A minibinder for an antitoxin toxin-binding domain

The starting design was a minibinder of 63 residues that laid its first helix against its target, an antitoxin Xre/MbcA/ParS-like toxin-binding domain-containing protein from Gammaproteobacteria. Every structure and effect on binding described here was computed, and is a plausible estimate rather than a measurement.

The target sequence: MGMLHEKLGLPKGHYYLHVAVLAGLPASLVSDLASELERSPAQIAEWITVSPGSAVMSIQAGEVFCRLIETLDALLELHEGDLGGTLRWLTTPNVVLSNEAPVELLVTEFGTRAVRQAIRAIEYGLPV

The starting binder: MSLELPESASPAQRAEFERVKRMALLELHVQGVEGSDRERHMAFLEILRKKARANGLEPRLVN

The two are predicted to dock like this:
């Protein structure tokens, strides 16, 4: 469990997170995350492809939101809390990801796995 | 080819070097250096050398 996960009040454990996503995560979590990242809510909404005007996220948007939180928490740990560096890594086209920005891959589970693999390689100090 | 600390380096210096390697890898990913595996590796070594020296370490190039 990471810092943003806890600050946003997301439930601990995969089963309870699954239940929360099925019930519809509150759309206000987008604004809460934006505040934590010092970014606009519109930018966060674009990353998770949330539909405007709804009080809760669709299941699809909620899943992308949770992947985003997990990815951000891993990057913050690796960057030792450097938010600017974290967001730069998340949004910069990356050669190891076929020149796509890592945040763009989070819309699918396989894309998220590719991003997570890249982060784990860095965590272990593996050369390129 | 790689960068290594001298054999005399302390455990604290070795731990710091491993941290600096992670910082160098994070920077390499953001720089977007394209090219052969060798070109990307040389870019990594240059970033690593600069960051290590900024943190008081003196790694040496070895084959």
């Amino acid at each position: 469990m990471g810092m943003l996960h806890e600050k946003l009040g997301l439930p601990k454990g995969h089963y309870y997170l699954h239940v929360a996503v099925l019930a519809g995560l509150p759309a206000s979590l987008v604004s809460d995350l934006a505040s934590e990242l010092e970014r606009s809510p519109a930018q966060i909404a674009e990353w998770i492809t949330v539909s405007p005007g709804s009080a809760v996220m669709s299941i699809q948007a909620g899943e992308v939101f949770c992947r985003l939180i997990e990815t951000l928490d891993a990057l913050l740990e690796l960057h030792e809390g450097d938010l600017g560096g974290t967001l730069r890594w998340l949004t910069t086209p990356n050669v190891v990801l076929s020149n796509e920005a890592p945040v763009e891959l989070l819309v699918t589970e396989f894309g998220t796995r590719a991003v997570r693999q890249a982060i784990r390689a860095i965590e272990y100090g593996l050369p390129v | 080819m790689s960068l290594e600390l001298p054999e005399s380096a302390s455990p604290a210096q070795r731990a710091e070097f491993e941290r600096v390697k992670r910082m160098a890898l994070l920077e390499l990913h953001v720089q977007g250096v394209e090219g052969s595996d060798r070109e990307r590796h040389m870019a990594f070594l240059e970033i690593l050398r600069k960051k290590a020296r900024a943190n008081g370490l003196e790694p040496r190039l070895v084959n």

Along that helix, the binder's Arg19 formed a salt bridge with target Glu80, while binder Arg22, Leu25 and Leu26 gathered around target Ile122. Further on, binder Leu28 touched target Val128, and binder His29 and Val30 lay against target Trp89. From the second helix, Arg40 reached target Val95. Each mutant was built on the best design so far, the incumbent, and compared with it. All substitutions were in the binder.

The first mutant was H29N. His29 had touched target Trp89, Asn94, Val96 and Ile122, with a hydrogen bond to Asn94. The calculation disfavored the change. Asparagine hydrogen-bonded to Trp89 and stayed beside Asn94 but lost Val96 and Ile122, suggesting that a polar bond was poor compensation for nonpolar contact.

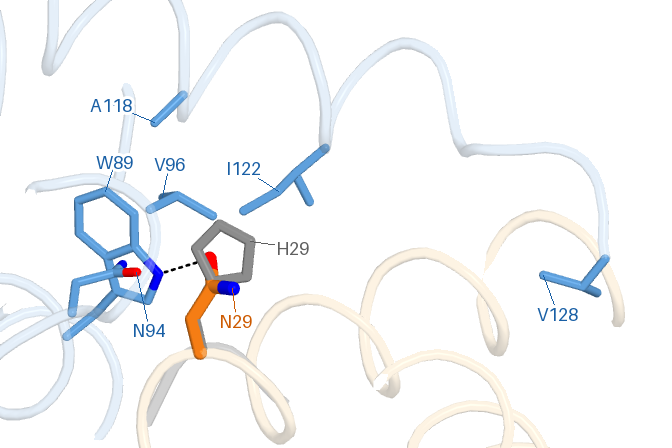
H29N near target Trp89, Asn94 and Ile122, with the old side chain in gray, the new one in orange and target residues in blue. The close-ups each come from a single predicted structure, whose polar contacts are dashed; a bond that most other predictions lack is treated as absent in the text.

Next, R19K and L25V altered the arginine paired with target Glu80 and a leucine resting on target Ile122 and Gly125. Together they were expected to hurt badly. Lysine kept the salt bridge with less packing, valine traded Gly125 for target Val128, and binder Leu28 lost its contact. Either smaller side chain could have loosened the fit.

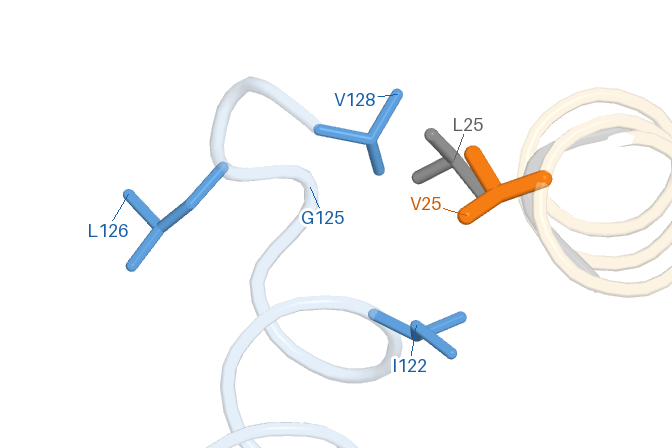
L25V with target Ile122, Gly125 and Val128.

H29W put a larger ring in place of the histidine beside target Trp89 and Asn94. It was favored and became the incumbent. Tryptophan gave up target Ile122, kept Trp89, Asn94 and Val96, and reached Leu97, Pro102 and Ala118. It hydrogen-bonded to the backbone of Trp89, and its own backbone bonded to Asn94. The broad indole probably filled a largely nonpolar pocket that histidine had only partly occupied.

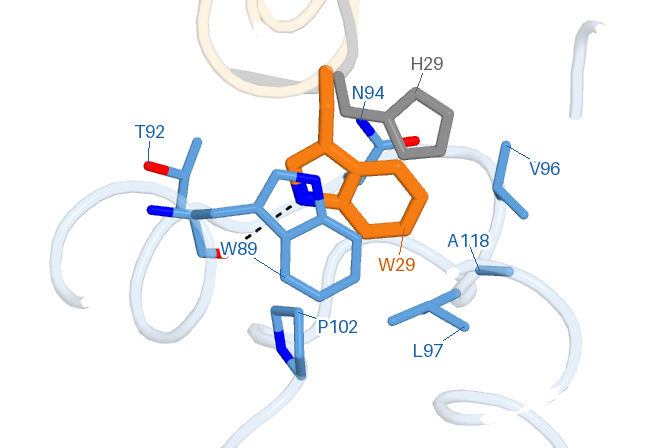
H29W among target Trp89, Asn94, Leu97, Pro102 and Ala118.

R19V then removed the charge facing target Glu80. The calculation strongly disfavored it and could no longer place the binder reliably. A short, neutral valine cannot form a salt bridge, so that pairing may have anchored this end of the helix.

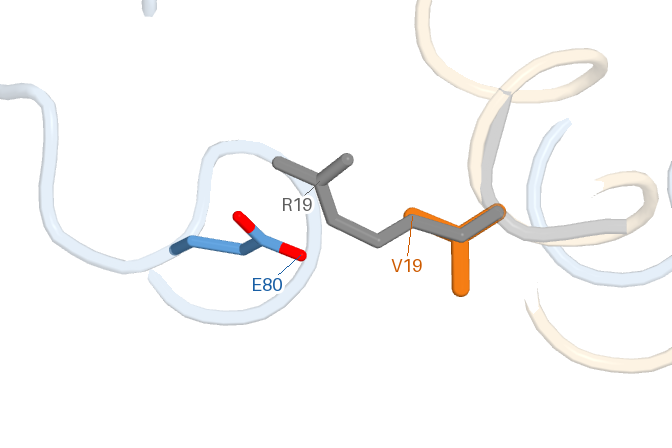
R19V near target Glu80, superimposed on the incumbent's pose.

L26I and W29H changed the leucine against target Leu78, His79 and Ile122 and returned the pocket tryptophan to histidine. This mutant was heavily disfavored, with no dependable binding arrangement. Histidine had been compatible with a defined interface at the start, so isoleucine, which branches close to the backbone, may have added to the damage.

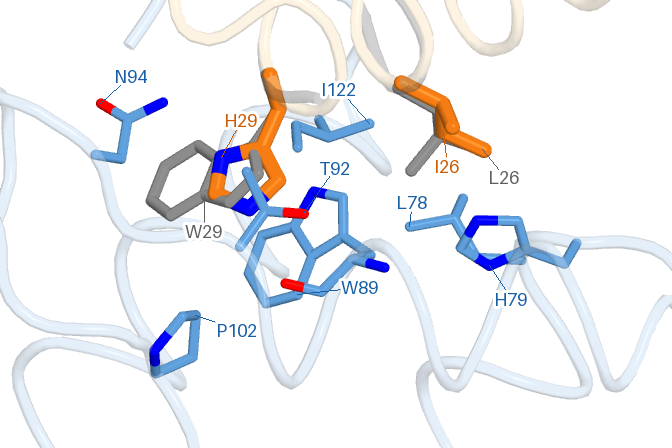
L26I and W29H laid onto the incumbent's pose, with target Leu78, His79, Trp89 and Ile122.

W29I exchanged the indole lying between target Trp89 and Pro102 for an aliphatic side chain. It was expected to hurt greatly, and the binder's position became uncertain. Being hydrophobic was apparently insufficient here without the size and flat shape of the ring.

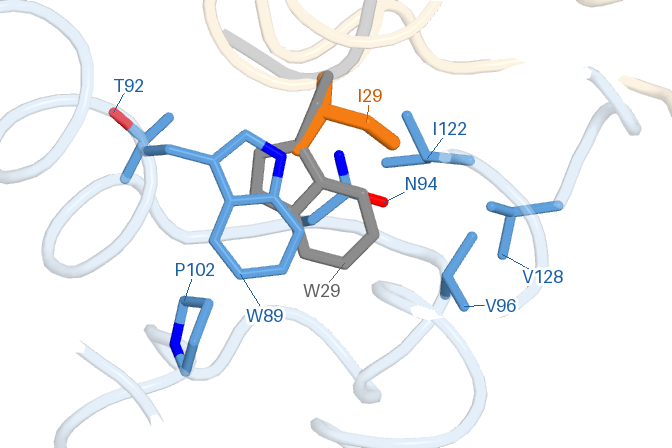
W29I on the incumbent's pose, beside target Trp89, Val96 and Pro102.

L28F and G32S changed two residues then lacking steady contact with the target, one in the first helix and one in the following loop. The pair was favored and carried forward. Ser32 lay against target Asn94 and hydrogen-bonded to the backbone of Val95, whereas Phe28 only grazed target Val128. Nearby, binder Glu34 took over Val95 from Arg40, which bonded to the backbone of Val128. Binder Trp29 also reached Val128 but lost its bond to target Trp89. The serine's hydrogen bond was an attractive explanation, although neither substitution was tested alone.

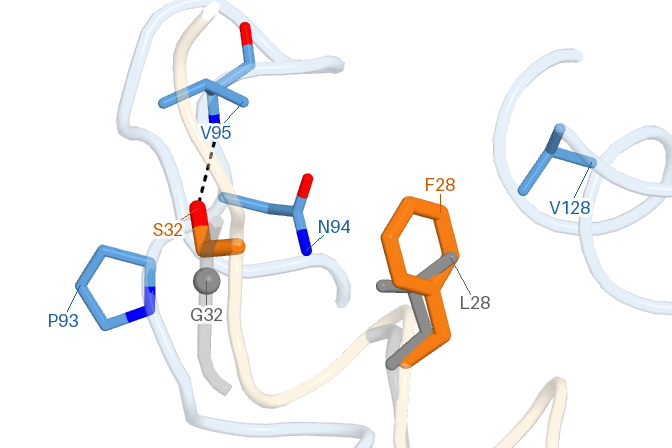
L28F and G32S with target Asn94, Val95 and Val128.

E18F replaced a glutamate in the first helix that had no lasting target contact. The calculation disfavored it by a wide margin. Phenylalanine did gain a contact with target Tyr124, so the contacts did not explain the result.

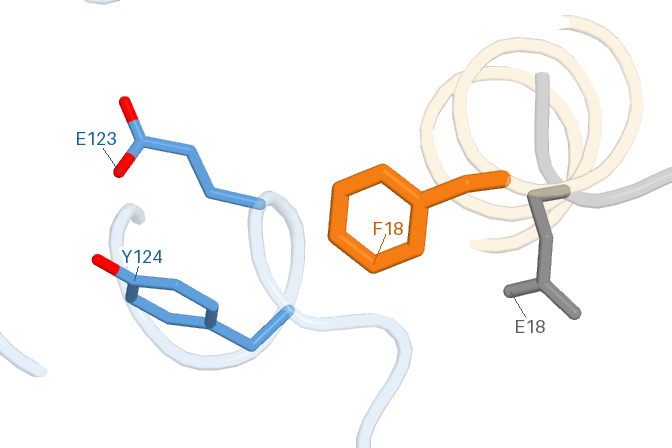
E18F beside target Glu123 and Tyr124.

L25G removed a side chain that touched target Ile122, Gly125, Leu126 and Pro127. This was expected to help, and the mutant became the incumbent. Glycine merely brushed Ile122, but binder Phe28 now settled onto target Pro127 and Val128. Positions 25 and 28 are about a helical turn apart, so removing the leucine plausibly made room for the ring, outweighing glycine's usual cost in a helix.

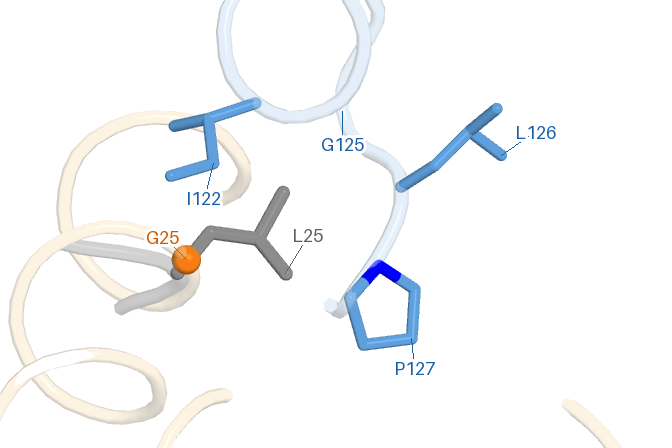
L25G with target Ile122, Gly125, Leu126 and Pro127.

L26N and W29Y altered both the leucine on target Leu78, His79 and Ile122 and the tryptophan in the pocket. The combination was strongly disfavored and gave no trustworthy pose. A polar amide on a mostly nonpolar patch, a smaller ring in the pocket, or both could have been responsible.

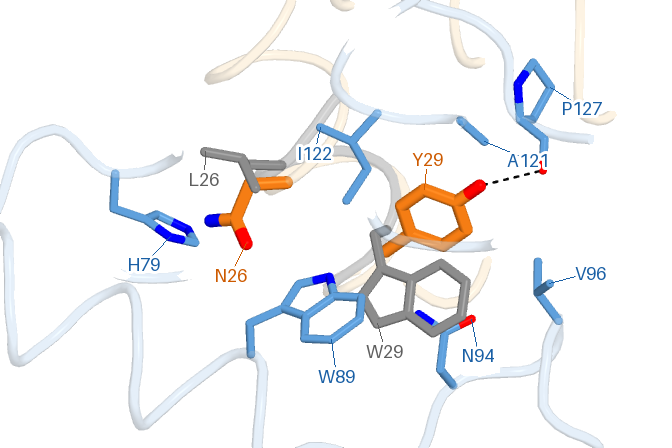
L26N and W29Y near target His79, Trp89, Asn94 and Ile122.

W29N put a small amide where tryptophan touched target Trp89, Val96, Leu97 and their neighbors. It was expected to hurt severely, and no reliable placement emerged. Asparagine presumably left much of the pocket empty.

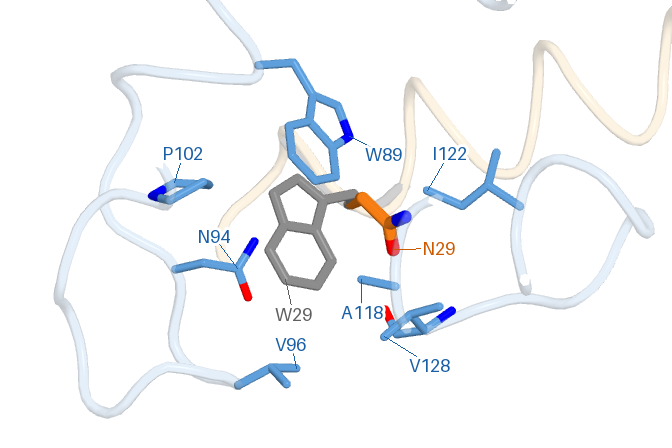
W29N overlaid on the incumbent's pose, with target Trp89, Val96 and Ala118.

F28L and W29I made two adjacent aromatics aliphatic, one from target Pro127 and Val128 and the other from the pocket. The calculation sharply disfavored this and left the docking unresolved. W29I alone had done likewise earlier, so little could be learned about Leu28.

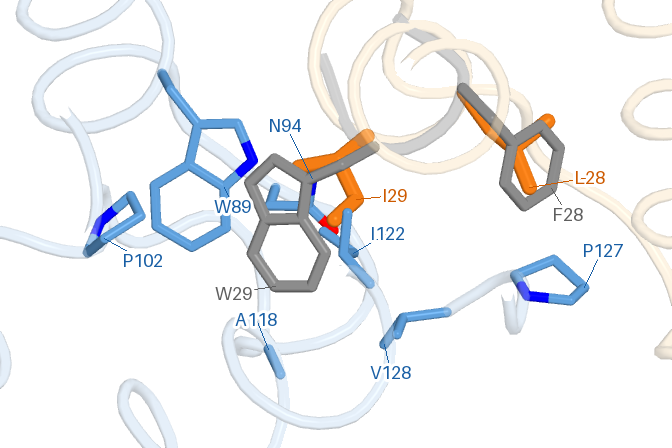
F28L and W29I on the incumbent's pose, near target Trp89, Pro127 and Val128.

W29Q placed a longer amide at the tryptophan's site beside target Trp89 and Val96. It too was strongly disfavored, without a credible pose. Extra reach apparently could not replace a broad nonpolar face.

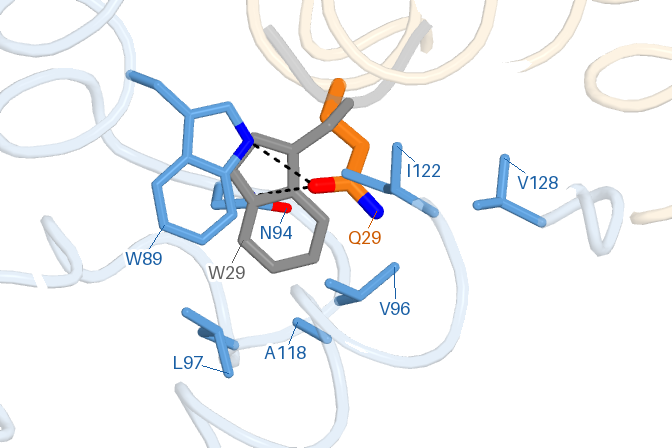
W29Q among target Trp89, Val96, Leu97 and Ala118.

V30G and E34Y changed a valine on target Arg88 and Trp89 and a loop glutamate on target Val95. The pair was expected to hurt. Tyrosine kept Val95 and added a hydrogen bond to target Asn99, but glycine made no steady contact, and binder Trp29 lost target Pro102. The lost packing may have outweighed the new bond, though the two effects were not separated.

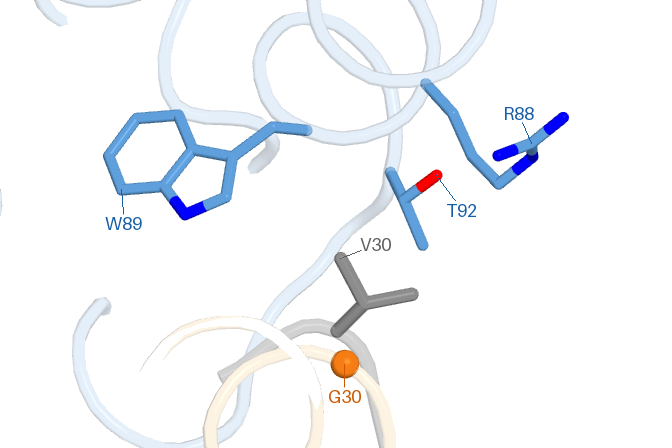
V30G with target Arg88, Trp89 and Thr92.

S32Q and F44N replaced the serine bonded to target Val95 and a phenylalanine in the second helix that by now rested on target Pro127. The mutant was greatly disfavored, and its binding mode was unclear. Glutamine may have been too long for the serine's bond, or asparagine too small and polar for the proline.

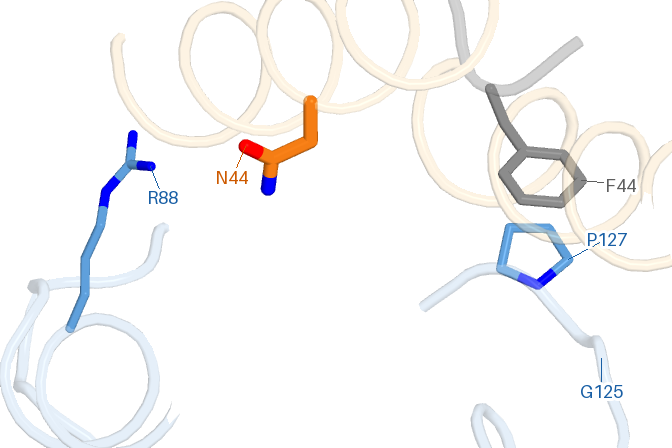
F44N superimposed on the incumbent's pose, near target Gly125 and Pro127.

W29H, this time alone, shrank the ring that spanned the pocket from target Trp89 to Val128. It was expected to hurt considerably. Histidine hydrogen-bonded to target Asn94 and touched Trp89, Val96 and Ile122, but missed Leu97, Pro102, Ala118 and Val128, and binder Phe28 came off target Pro127. This again pointed to pocket filling as tryptophan's advantage.

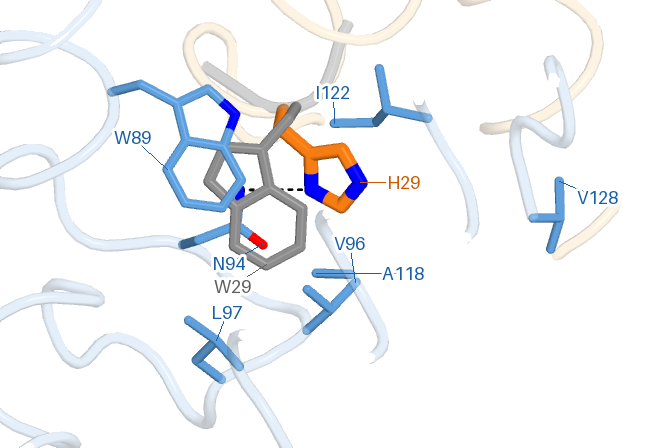
W29H with target Trp89, Asn94, Val96 and Ile122.

K21S and R22G shortened a lysine that skimmed target Gly125 and an arginine lying on target Leu78 and Glu123. The calculation heavily disfavored them and found no secure placement. Losing the arginine's packing or weakening the helix with another glycine might have explained it, but the serine could have contributed.

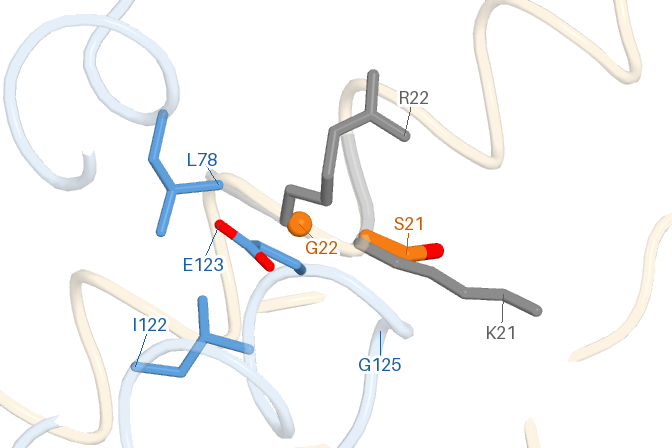
K21S and R22G laid onto the incumbent's pose, with target Leu78, Glu123 and Gly125.

K21Y and S32F put rings in place of that same lysine and the serine on target Asn94 and Val95. This was strongly disfavored. Tyrosine bonded to the backbone of target Gly125, and phenylalanine spread over target Pro93, Asn94, Val95 and Asn99. However, the serine's hydrogen bond disappeared, and binder Phe28, Trp29 and Glu34 lost target Pro127, Val128 and Val95, respectively. The added bulk seemed to displace more useful contacts.

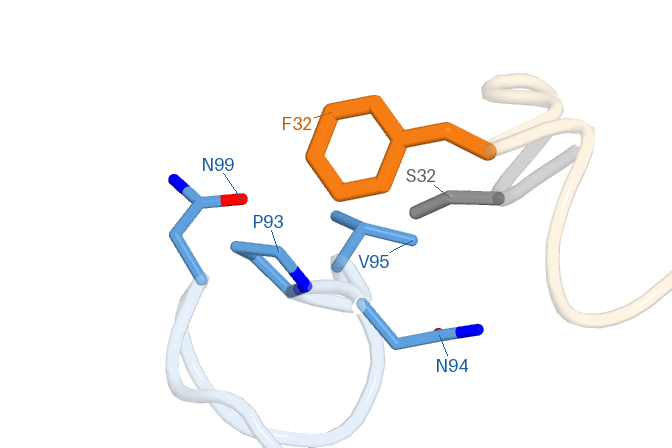
S32F beside target Pro93, Asn94, Val95 and Asn99.

F44M swapped the ring on target Pro127 for a flexible chain. It was expected to hurt. Methionine scarcely reached the proline, and binder Phe28 lost it as well, suggesting that the two phenylalanines had supported each other there.

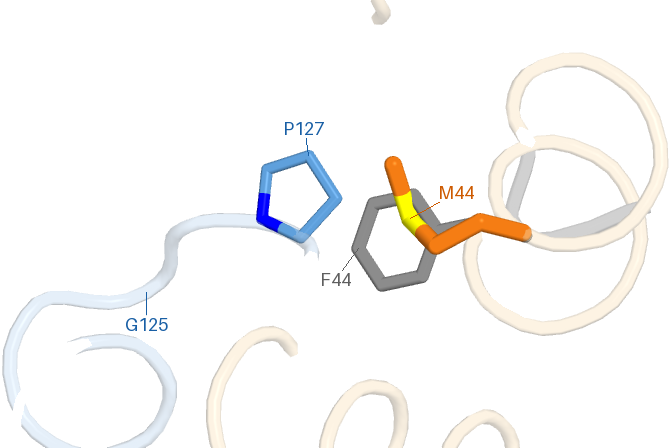
F44M with target Gly125 and Pro127.

The best design overall carried L25G, L28F, H29W and G32S. The calculation favored it by a large margin over the start, and its interface was predicted with confidence.

Its sequence: MSLELPESASPAQRAEFERVKRMAGLEFWVQSVEGSDRERHMAFLEILRKKARANGLEPRLVN

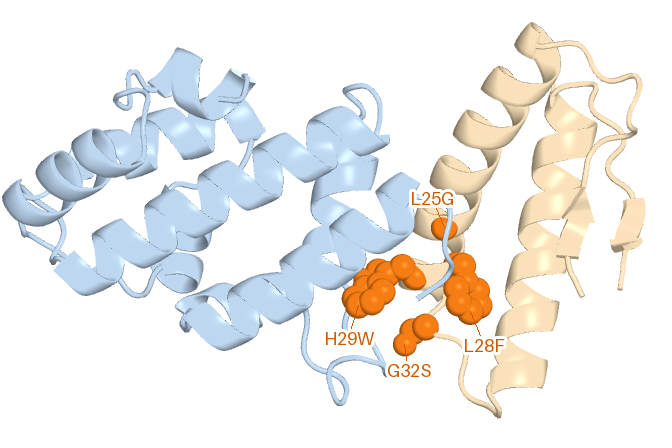
The final complex, with the target in pale blue, the binder in pale orange and the substitutions L25G, L28F, H29W and G32S as orange spheres.

What the predictions favored most consistently was tryptophan at binder position 29, in the pocket lined by target Trp89, Val96, Leu97, Pro102 and Ala118. They also favored aromatic rings at binder positions 28 and 44 against target Pro127, with glycine at 25 apparently leaving room, and a small hydrogen-bonding serine at 32 beside the backbone of target Val95. The best design retained Arg19 for target Glu80, Arg22 for target Leu78 and Glu123, and nonpolar Leu26 and Val30 along the helix, although the last three were only ever changed alongside other residues.

The predictions argued against anything smaller at position 29, against giving up the arginine at 19 or the ring at 44, and against adding aromatic bulk at 18, or at 21 and 32 together. New contacts at the edges were not expected to help when they came with a poorer fit around the central aromatic residues.